Client: The target is a GIY-YIG nuclease family protein from Alkalimarinus, possibly just one domain of it.

Target sequence: MSESSSSSWWVYLILTESELIYTGIAKDTERRFQEHLATYEGRGTKGAKFFRGHKPLNIIYQEAAQNRSEATRRELMIKKLPRDKKWALANMAEPDSTDVITKAQ

Starting antibody Fv, each chain numbered sequentially: VH: EVQLVESGGGLVQPGGSLRLSCAASGFTIYNKFMHWVRKAPGKGLEWVARILASSSYTRYADSVKGRFTISADTSKNTAYLQMNSLRAEDTAVYYCSRDQYRGGPYLAYWGQGTLVTVSS VL: DIQMTQSPSSLSASVGDRVTITCRASQDIESLLAWYQEKPGKAPKLLIYSADTLQSGVPSRFSGSRSGTDFTLTISSLQPEDFATYYCQQGDITPFTFGQGTKVEIK

Co-folded model of the target and the binder:
């Protein structure tokens, strides 16, 4: 946990079954993913409207931001990237926890 | 370290069936795309299928669609390729593979392969 | 499906030579392209991803580039361990597809 804040904002990318990449922000990306999935499945309305027609598969990238304003700025920048650059972000991210020597959260 | 170990290859007659296994270690397959790629004698690499075990997502090459089924058992950390209605042209070394991260298109990890021979 | 046309099918070269292999995609795939090395009896090895990015542990004599739908793998100074078959692969959309391969043989 950051000592400067009790909560962190994240910018994230979700791959869909239709092979599109969605960009969003959230304080808890796993909770947000479940909200999107529930919306696709017709079990809730909290997820983004986009997921009514697109099944979310996996969070492929996330980065911490200092606050909501910085997360929003990064979100806008990342949304404008072509698909290959969004994948470049995802491929440069830290490996799964099973692939690393040590990672603190 | 990431390791993938294929098994289940062998000799089978045309029209027969065979199930390949890919035992993974060094990571959990739950939220990873697992792939099968094959190399037939005298031919190049051919991507066959992929699965995301955390969902119902699968994709297949046209050459195997309707005959092959990719699946996963997360409790055994193992992916499978069920091959039905086998043909001579399915003869190949079959590789299990995983991408660099959580669903990218680049196959960074490969098993040693298992040979499937379809012959009368 | 996206067709990947790779050339040449084979080439002969000597240790120390510069080797260039090309691959053309049948449609725009941005930079979603990988290069693999295959040796007999061994699994393929990822060399280059995102068209020009070297995979960890791959020698710097390997490089990749893109011009539109044309992609190039270059080995700046061929070494004995580089005699192998090389494949490109598009990673834009499933089914993923490979070029037919380029066998690099000793002259």
């Amino acid at each position: 946990m950051s000592e400067s804040s009790s909560s962190s904002w994240w910018v994230y990318l979700i791959l869909t079954e239709s092979e599109l990449i969605y960009t969003g922000i959230a304080k808890d990306t796993e909770r947000r993913f479940q909200e999107h999935l529930a919306t696709y499945e017709g079990r809730g309305t909290k997820g983004a409207k986009f997921f009514r027609g697109h099944k979310p598969l996996n969070i492929i990238y996330q980065e911490a931001a200092q606050n909501r304003s910085e997360a929003t700025r990064r979100e806008l920048m990342i949304k404008k990237l072509p698909r290959d650059k969004k994948w470049a972000l995802a491929n440069m991210a830290e490996p799964d926890s099973t692939d690393v020597i040590t990672k603190a959260q | 370290e990431v390791q993938l170990v294929e098994s289940g290859g062998g000799l089978v007659q045309p029209g027969g069936s065979l199930r390949l296994s890919c035992a993974a270690s060094g990571f959990t397959i739950y939220n990873k795309f697992m792939h099968w790629v094959r190399k037939a004698p005298g031919k190049g690499l051919e991507w066959v299928a992929r699965i995301l075990a955390s969902s119902s997502y699968t994709r297949y090459a046209d050459s195997v669609k309707g005959r092959f089924t990719i699946s996963a058992d997360t409790s055994k950390n193992t992916a499978y390729l069920q091959m039905n209605s086998l043909r001579a042209e399915d003869t190949a070394v079959y590789y299990c593979s995983r991408d660099q991260y959580r669903g990218g298109p680049y196959l960074a990890y490969w098993g040693q392969g298992t040979l499937v021979t379809v012959s009368s | 499906d996206i067709q990947m046309t790779q050339s040449p099918s084979s080439l002969s070269a000597s240790v120390g030579d510069r080797v260039t292999i090309t691959c053309r995609a049948s449609q725009d795939i941005e930079s979603l392209l990988a290069w693999y090395q295959e040796k007999p009896g061994k699994a393929p090895k990822l060399l280059i991803y995102s068209a020009d990015t070297l995979q960890s542990g791959v020698p710097s004599r390997f490089s990749g580039s893109r011009s539109g739908t044309d992609f190039t793998l270059t080995i700046s100074s061929l070494q004995p361990e580089d005699f192998a078959t090389y494949y490109c692969q598009q990673g834009d959309i499933t089914p993923f597809t490979f070029g037919q391969g380029t066998k690099v043989e000793i002259k």

Consultant: The structures and binding effects discussed here are computed predictions, not measurements.

Client: What is the expected effect of replacing heavy leucine 52 to aspartate, arginine 59 to lysine and tyrosine 101 to tryptophan, all together?

Consultant: Binding is expected to diminish. Originally, heavy Leu52 rests on target Leu57, heavy Arg59 pairs with target Glu19, and heavy Tyr101 lies along target Ala93 to Pro95. The candidate has no reliable pose, so no single replacement can be blamed.

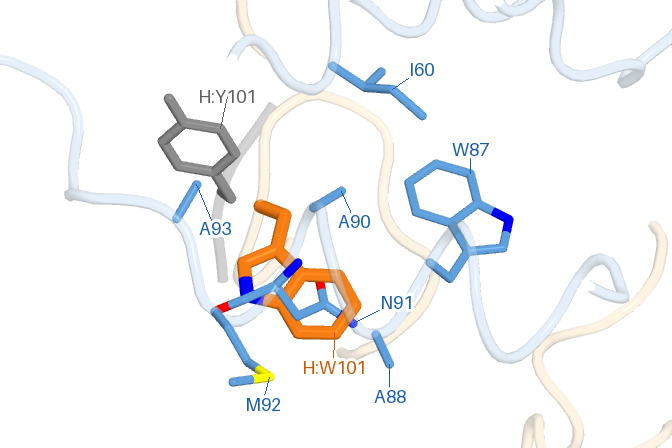
Heavy tyrosine 101 to tryptophan, overlaid on the earlier pose near target Trp87 and Asn91, with the old side chain gray, the new orange and target residues blue. Only one of the repeated predictions is pictured each time, with dashes for its possible hydrogen bonds; the text goes by what most predictions agree on, which may be fewer bonds.

Client: Could heavy arginine 59 to serine give a tighter hold?

Consultant: No, the predicted hold stays similar. Serine gives up the salt bridge to target Glu19 and the hydrogen bond to the target Glu17 backbone. Heavy Arg50 still pairs with Glu19, which may make Arg59 dispensable. The starting design remains the running best.

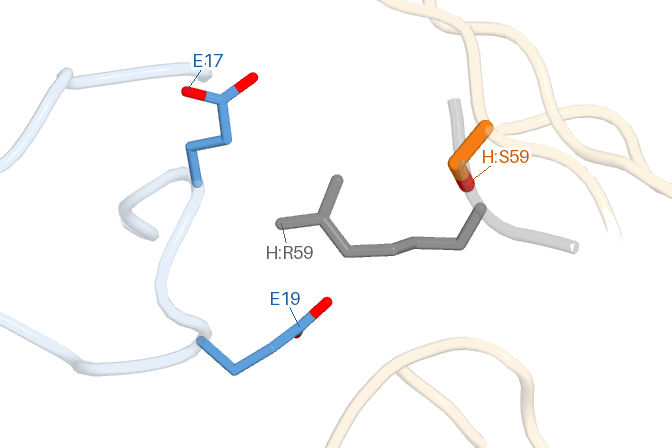
Heavy arginine 59 to serine, with target Glu17 and Glu19.

Client: I only have budget for improvements. Does heavy arginine 102 to isoleucine with light serine 31 to asparagine qualify?

Consultant: It doesn't; predicted binding goes down. Heavy Arg102 touches target Asn58 and Ile60, while light Ser31 hydrogen-bonds to target Asp84. Either could be disturbed, but the candidate's placement is too uncertain to tell.

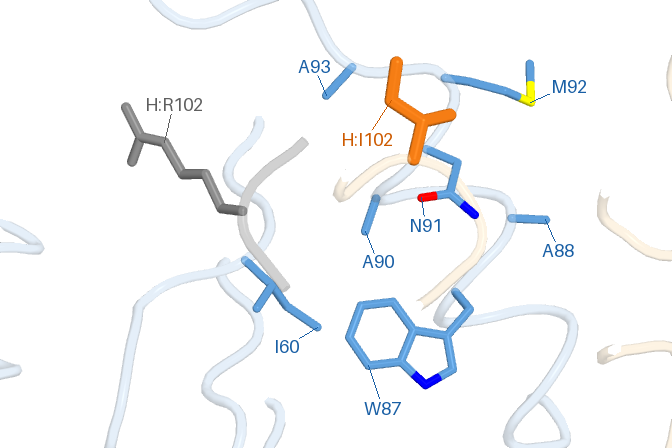
Heavy arginine 102 to isoleucine, overlaid on the earlier pose near target Ile60 and Asn91.

Client: Does heavy glutamine 100 to threonine help or hurt?

Consultant: It hurts, by prediction. This CDR-H3 glutamine only grazes target Asn91. Threonine is shorter and branched and might alter the loop, but no dependable pose shows a cause.

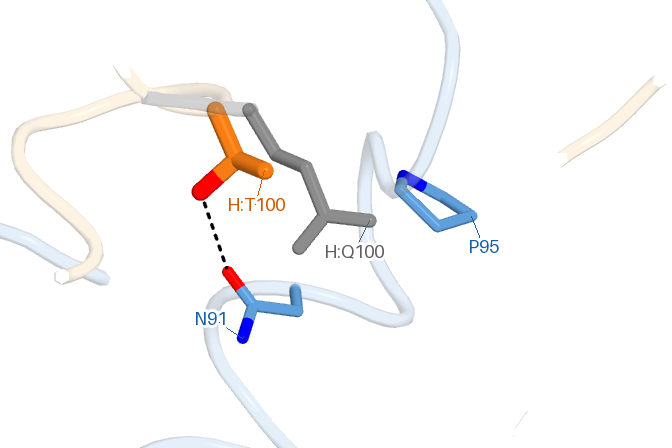
Heavy glutamine 100 to threonine, with target Asn91 and Pro95.

Client: Which way does affinity move with heavy tyrosine 101 to lysine plus arginine 102 to serine?

Consultant: Predicted affinity stays about put. The antibody shifts: heavy Lys101 meets target Asp96 instead of the Ala93 to Pro95 stretch, and heavy Ser102 trades a hydrogen bond with target Asn58 for bonds to Ile60, Ala90 and Asn91. Gains and losses seem to cancel, and neither replacement is kept.

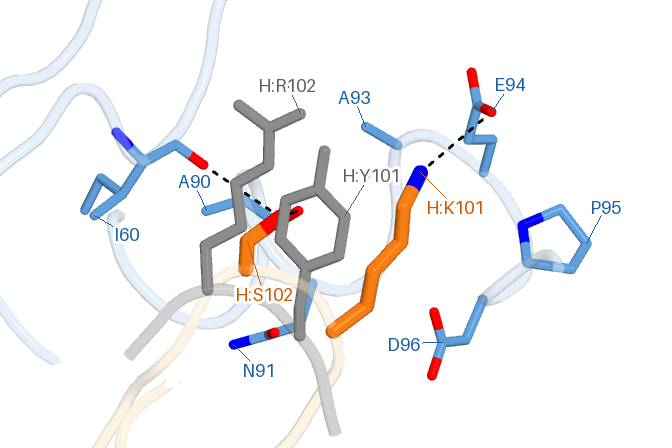
Heavy tyrosine 101 to lysine and arginine 102 to serine, with target Ile60, Ala90, Asn91 and Asp96.

Client: How does heavy glutamine 100 to arginine stack up against the running best?

Consultant: Far ahead in predicted binding, so it becomes the running best. Where glutamine barely reaches, arginine hydrogen-bonds to the backbone and side chain of Asn91, in a target helix. Its length and donor-rich tip probably explain the gain, even though heavy Arg50 and Tyr57 lose their bonds to target Glu19.

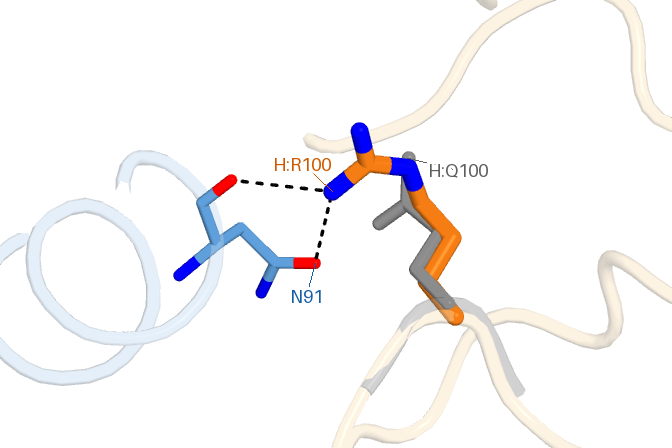
Heavy glutamine 100 to arginine, with target Asn91.

Client: What should I expect from heavy serine 54 to valine with light tyrosine 49 to glutamate?

Consultant: Diminished binding is expected. Heavy Val54, like the serine, only brushes the target strand around Leu57. Light Glu49, in the framework, gives up the tyrosine's packing on target Asn91. The pose shifts and heavy Arg100 loses a hydrogen bond to Asn91, a plausible cost.

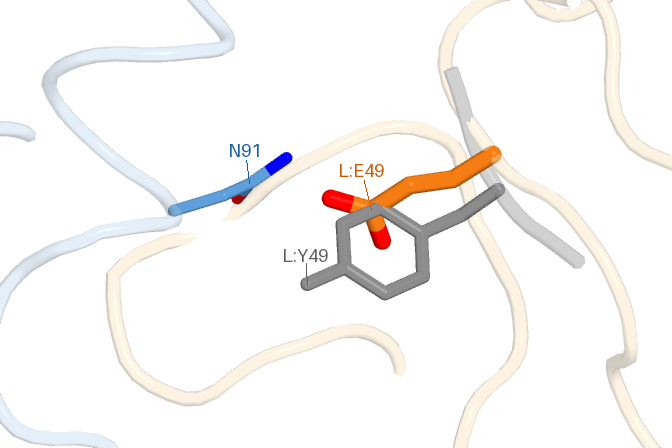
Light tyrosine 49 to glutamate, with target Asn91.

Client: Could heavy phenylalanine 33 to methionine with light aspartate 92 to tyrosine tighten the hold?

Consultant: Yes, the modelled hold is tighter, and both join the running best. Light Tyr92 swaps a salt bridge with target Arg83 for packing against it, keeping the backbone hydrogen bond; aromatic rings often suit arginine's flat tip. Heavy Met33 touches target Leu15 less than phenylalanine does, while heavy Arg50 regains target Glu19. The credit belongs to the pair.

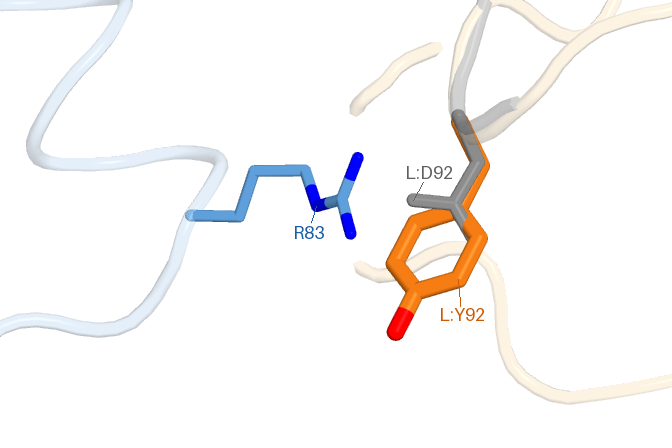
Light aspartate 92 to tyrosine, with target Arg83.

Client: Does light glutamate 30 to tyrosine with light tyrosine 49 to glutamate merit my budget?

Consultant: It doesn't; predicted binding drops sharply. Light Tyr30 rests on target Asp84 but lacks glutamate's hydrogen bonds to the Arg83 and Asp84 backbone. Light Glu49 bonds to target Asn91, while heavy Arg100 loses a bond there. Either loss could matter.

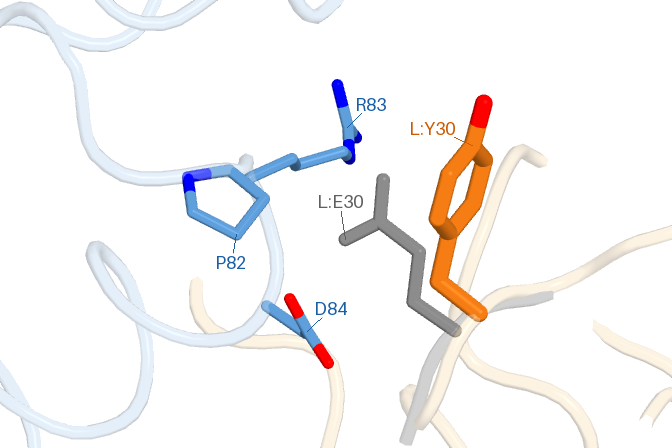
Light glutamate 30 to tyrosine, with target Arg83 and Asp84.

Client: Does heavy leucine 52 to isoleucine help or hurt?

Consultant: It is predicted to hurt badly. This CDR-H2 leucine now covers target Leu57 and Asn58; isoleucine keeps only Leu57. Heavy Ser55 also loses its bond to target Lys55, and light-chain packing on target Arg83 thins. Branching nearer the backbone may spoil the fit.

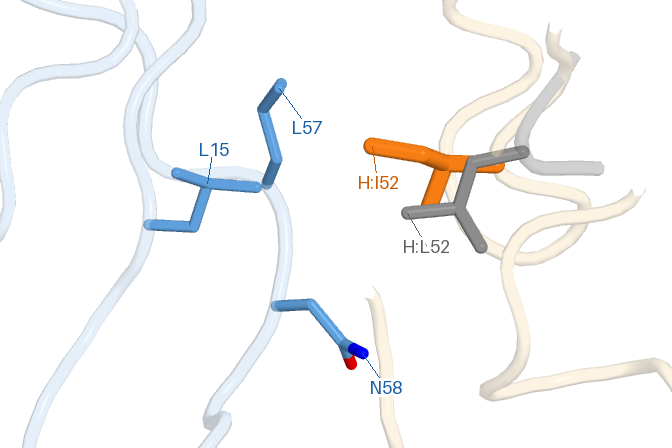
Heavy leucine 52 to isoleucine, with target Leu15, Leu57 and Asn58.

Client: Where does affinity go with heavy arginine 100 to lysine, heavy glycine 103 to isoleucine and light glutamate 30 to aspartate?

Consultant: Steeply downward in the prediction, with no trustworthy pose. Lysine has fewer donors for target Asn91, isoleucine adds bulk near target Leu15 and Trp87, and aspartate may fall short of the target Arg83 and Asp84 backbone. These possibilities cannot be separated.

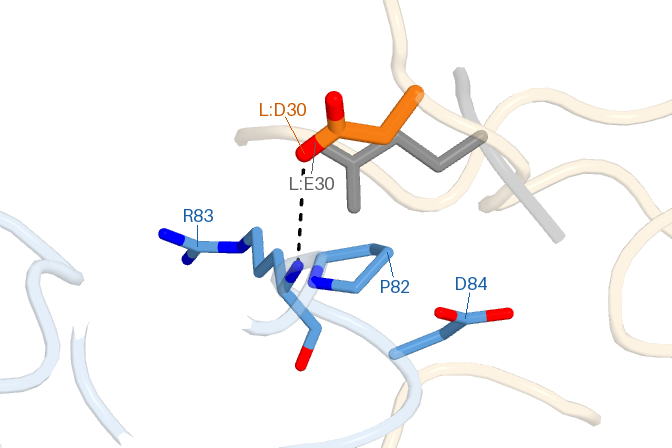
Light glutamate 30 to aspartate, with target Pro82, Arg83 and Asp84.

Client: How does a candidate with heavy lysine 32 to tyrosine, tyrosine 101 to proline and arginine 102 to serine compare?

Consultant: Far behind the running best in predicted binding, and without a settled pose. Tyrosine cannot form heavy Lys32's salt bridge to target Asp99, and proline could bend CDR-H3 where it lies on target Ala90, Ala93 and Pro95. Heavy Ser102 is tolerated in an earlier pairing, which makes it a weaker suspect.

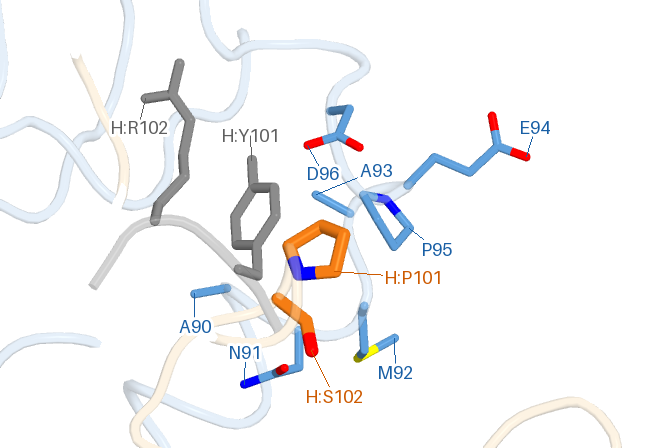
Heavy tyrosine 101 to proline and arginine 102 to serine, overlaid on the earlier pose near target Ala90, Ala93 and Pro95.

Client: What is the expected effect of heavy leucine 52 to threonine?

Consultant: Binding is expected to diminish greatly. Like isoleucine, threonine keeps target Leu57 but loses Asn58, and light-chain packing on target Arg83 again recedes. Both branch near the backbone, suggesting that leucine's shape matters beyond its hydrophobicity.

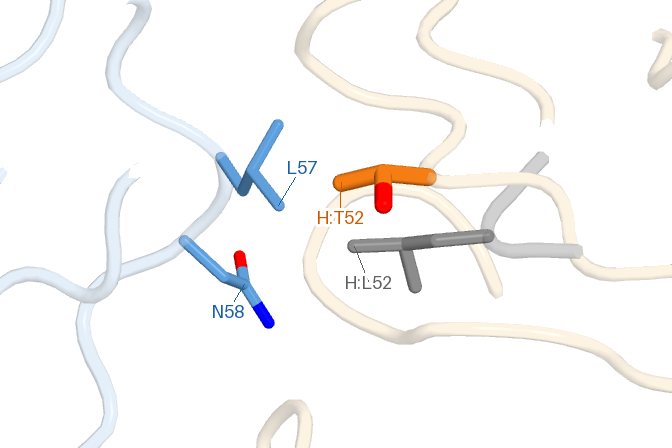
Heavy leucine 52 to threonine, with target Leu57 and Asn58.

Client: Could heavy tyrosine 101 to threonine, heavy glycine 103 to serine and light glutamate 30 to glutamine strengthen the hold?

Consultant: Yes, a tighter hold is predicted, and all three enter the running best. Heavy Thr101 sits against target Asn91 rather than Ala90, Ala93 and Pro95. Heavy Ser103 hydrogen-bonds to target Asn58, as heavy Arg102 lets go of it. Light Gln30 keeps glutamate's backbone bonds without placing a negative charge beside target Asp84. Each may contribute, but none is isolated.

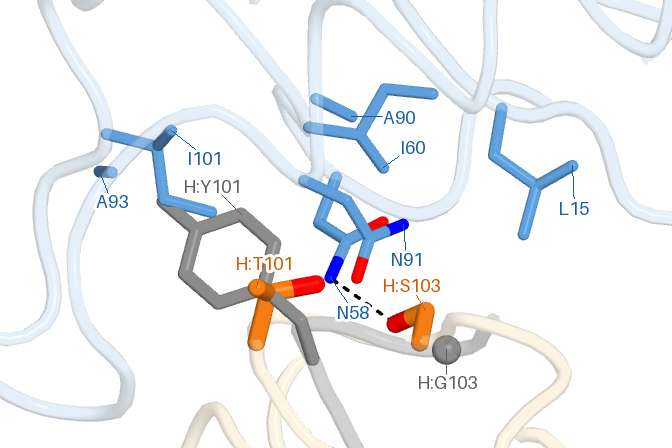
Heavy tyrosine 101 to threonine and glycine 103 to serine, with target Asn58 and Asn91.

Client: Does the combination of heavy threonine 28 to valine, heavy tyrosine 57 to arginine and light tyrosine 49 to serine qualify as an improvement?

Consultant: It doesn't; computed binding falls a long way. Heavy Thr28 and light Tyr49 hardly contact the target in the running best, whereas heavy Tyr57 lies against target Glu17 and Leu57. Losing that ring is a possible cause, though no reliable pose supports it.

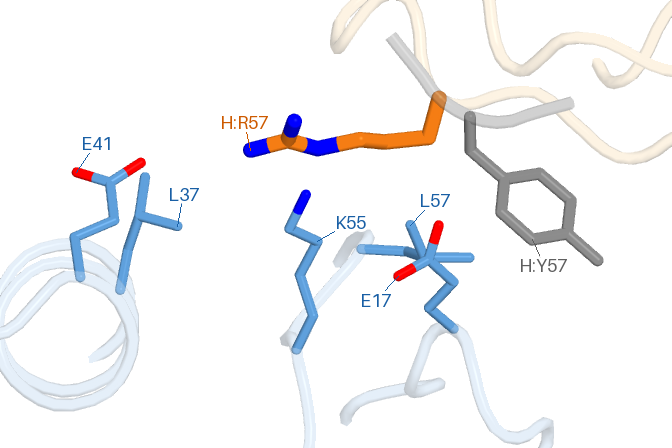
Heavy tyrosine 57 to arginine, with target Glu17, Lys55 and Leu57.

Client: Does heavy asparagine 31 to isoleucine with heavy tyrosine 57 to lysine help or hurt?

Consultant: The pair is predicted to hurt severely. Heavy Ile31 engages target Asn58 and Asp99 more than asparagine does. Heavy Lys57 keeps the tyrosine's packing partners but brings positive charge near target Lys55, and heavy Ser55 loses its contacts there. Repulsion may outweigh the gains.

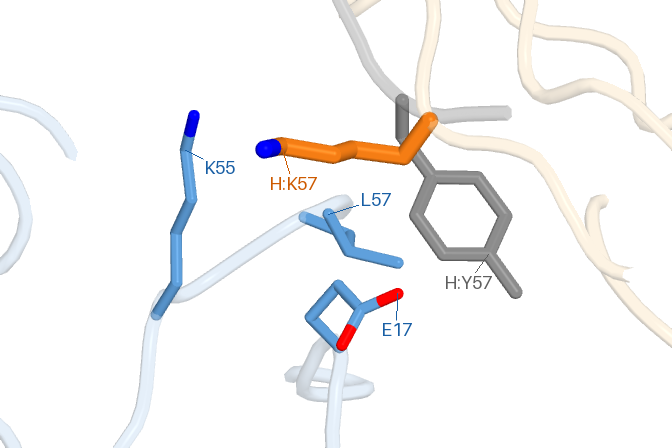
Heavy tyrosine 57 to lysine, with target Glu17, Lys55 and Leu57.

Client: Which direction does affinity take with heavy arginine 102 to glutamate?

Consultant: Far downward, as modelled. Arginine here packs on target Ile101, near the acidic loop carrying Asp96 and Asp99. Glutamate might be repelled, but without a dependable pose that remains an inference.

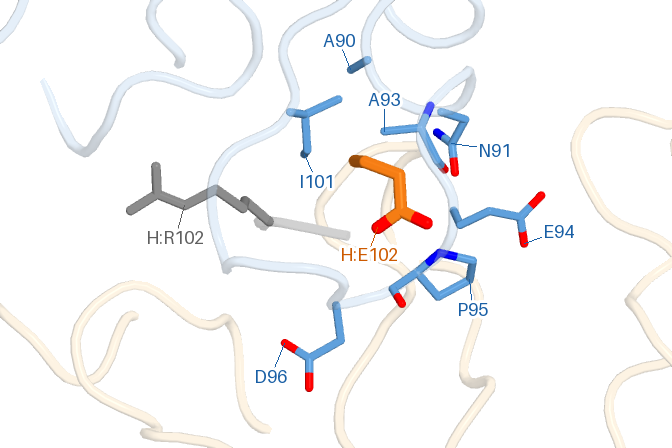
Heavy arginine 102 to glutamate, overlaid on the earlier pose near target Asp96 and Ile101.

Client: Which design is best overall?

Consultant: The one carrying heavy Met33, Arg100, Thr101 and Ser103 with light Gln30 and Tyr92. It is predicted to bind far better than the start, with a confidently modelled interface.

Final sequence: VH: EVQLVESGGGLVQPGGSLRLSCAASGFTIYNKMMHWVRKAPGKGLEWVARILASSSYTRYADSVKGRFTISADTSKNTAYLQMNSLRAEDTAVYYCSRDRTRSGPYLAYWGQGTLVTVSS VL: DIQMTQSPSSLSASVGDRVTITCRASQDIQSLLAWYQEKPGKAPKLLIYSADTLQSGVPSRFSGSRSGTDFTLTISSLQPEDFATYYCQQGYITPFTFGQGTKVEIK

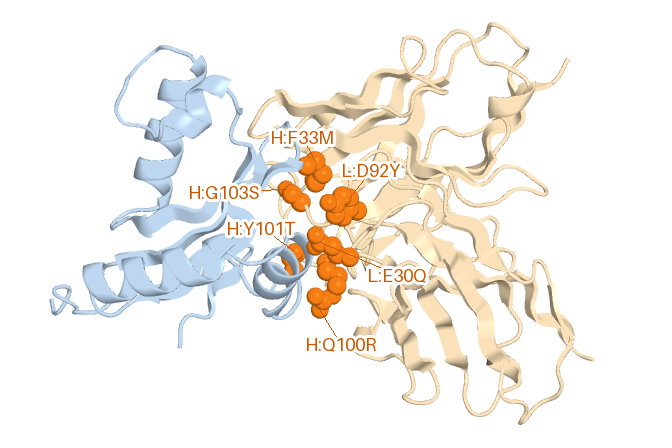
The whole final complex, with the target pale blue, the antibody pale orange and side chains that differ from the start as orange spheres.

Client: What does this target want from a binder?

Consultant: The predictions favor a long hydrogen-bond donor at target Asn91, with heavy Arg100 the clearest single gain. On the target's Leu57 and Asn58 strand, they favor leucine at heavy 52 and, less certainly, tyrosine at heavy 57 and a small polar residue at heavy 103.

Around target Arg83, Asp84 and Trp87, the favored arrangement is a neutral hydrogen-bonding side chain at light 30, serine at 31, leucine at 32 and an aromatic ring at 92, though that evidence comes from combined replacements and contacts. Basic residues meet the acidic patches: heavy Lys32 and Arg98 at the target loop bearing Asp96 and Asp99, and heavy Arg50 at target Glu19, where heavy Arg59 seems optional.

The predictions argue against isoleucine or threonine at heavy 52, threonine at heavy 100 and glutamate at heavy 102. Positive charge at heavy 57 and glutamate at light 49 also look unfavorable, though each appears only alongside other replacements.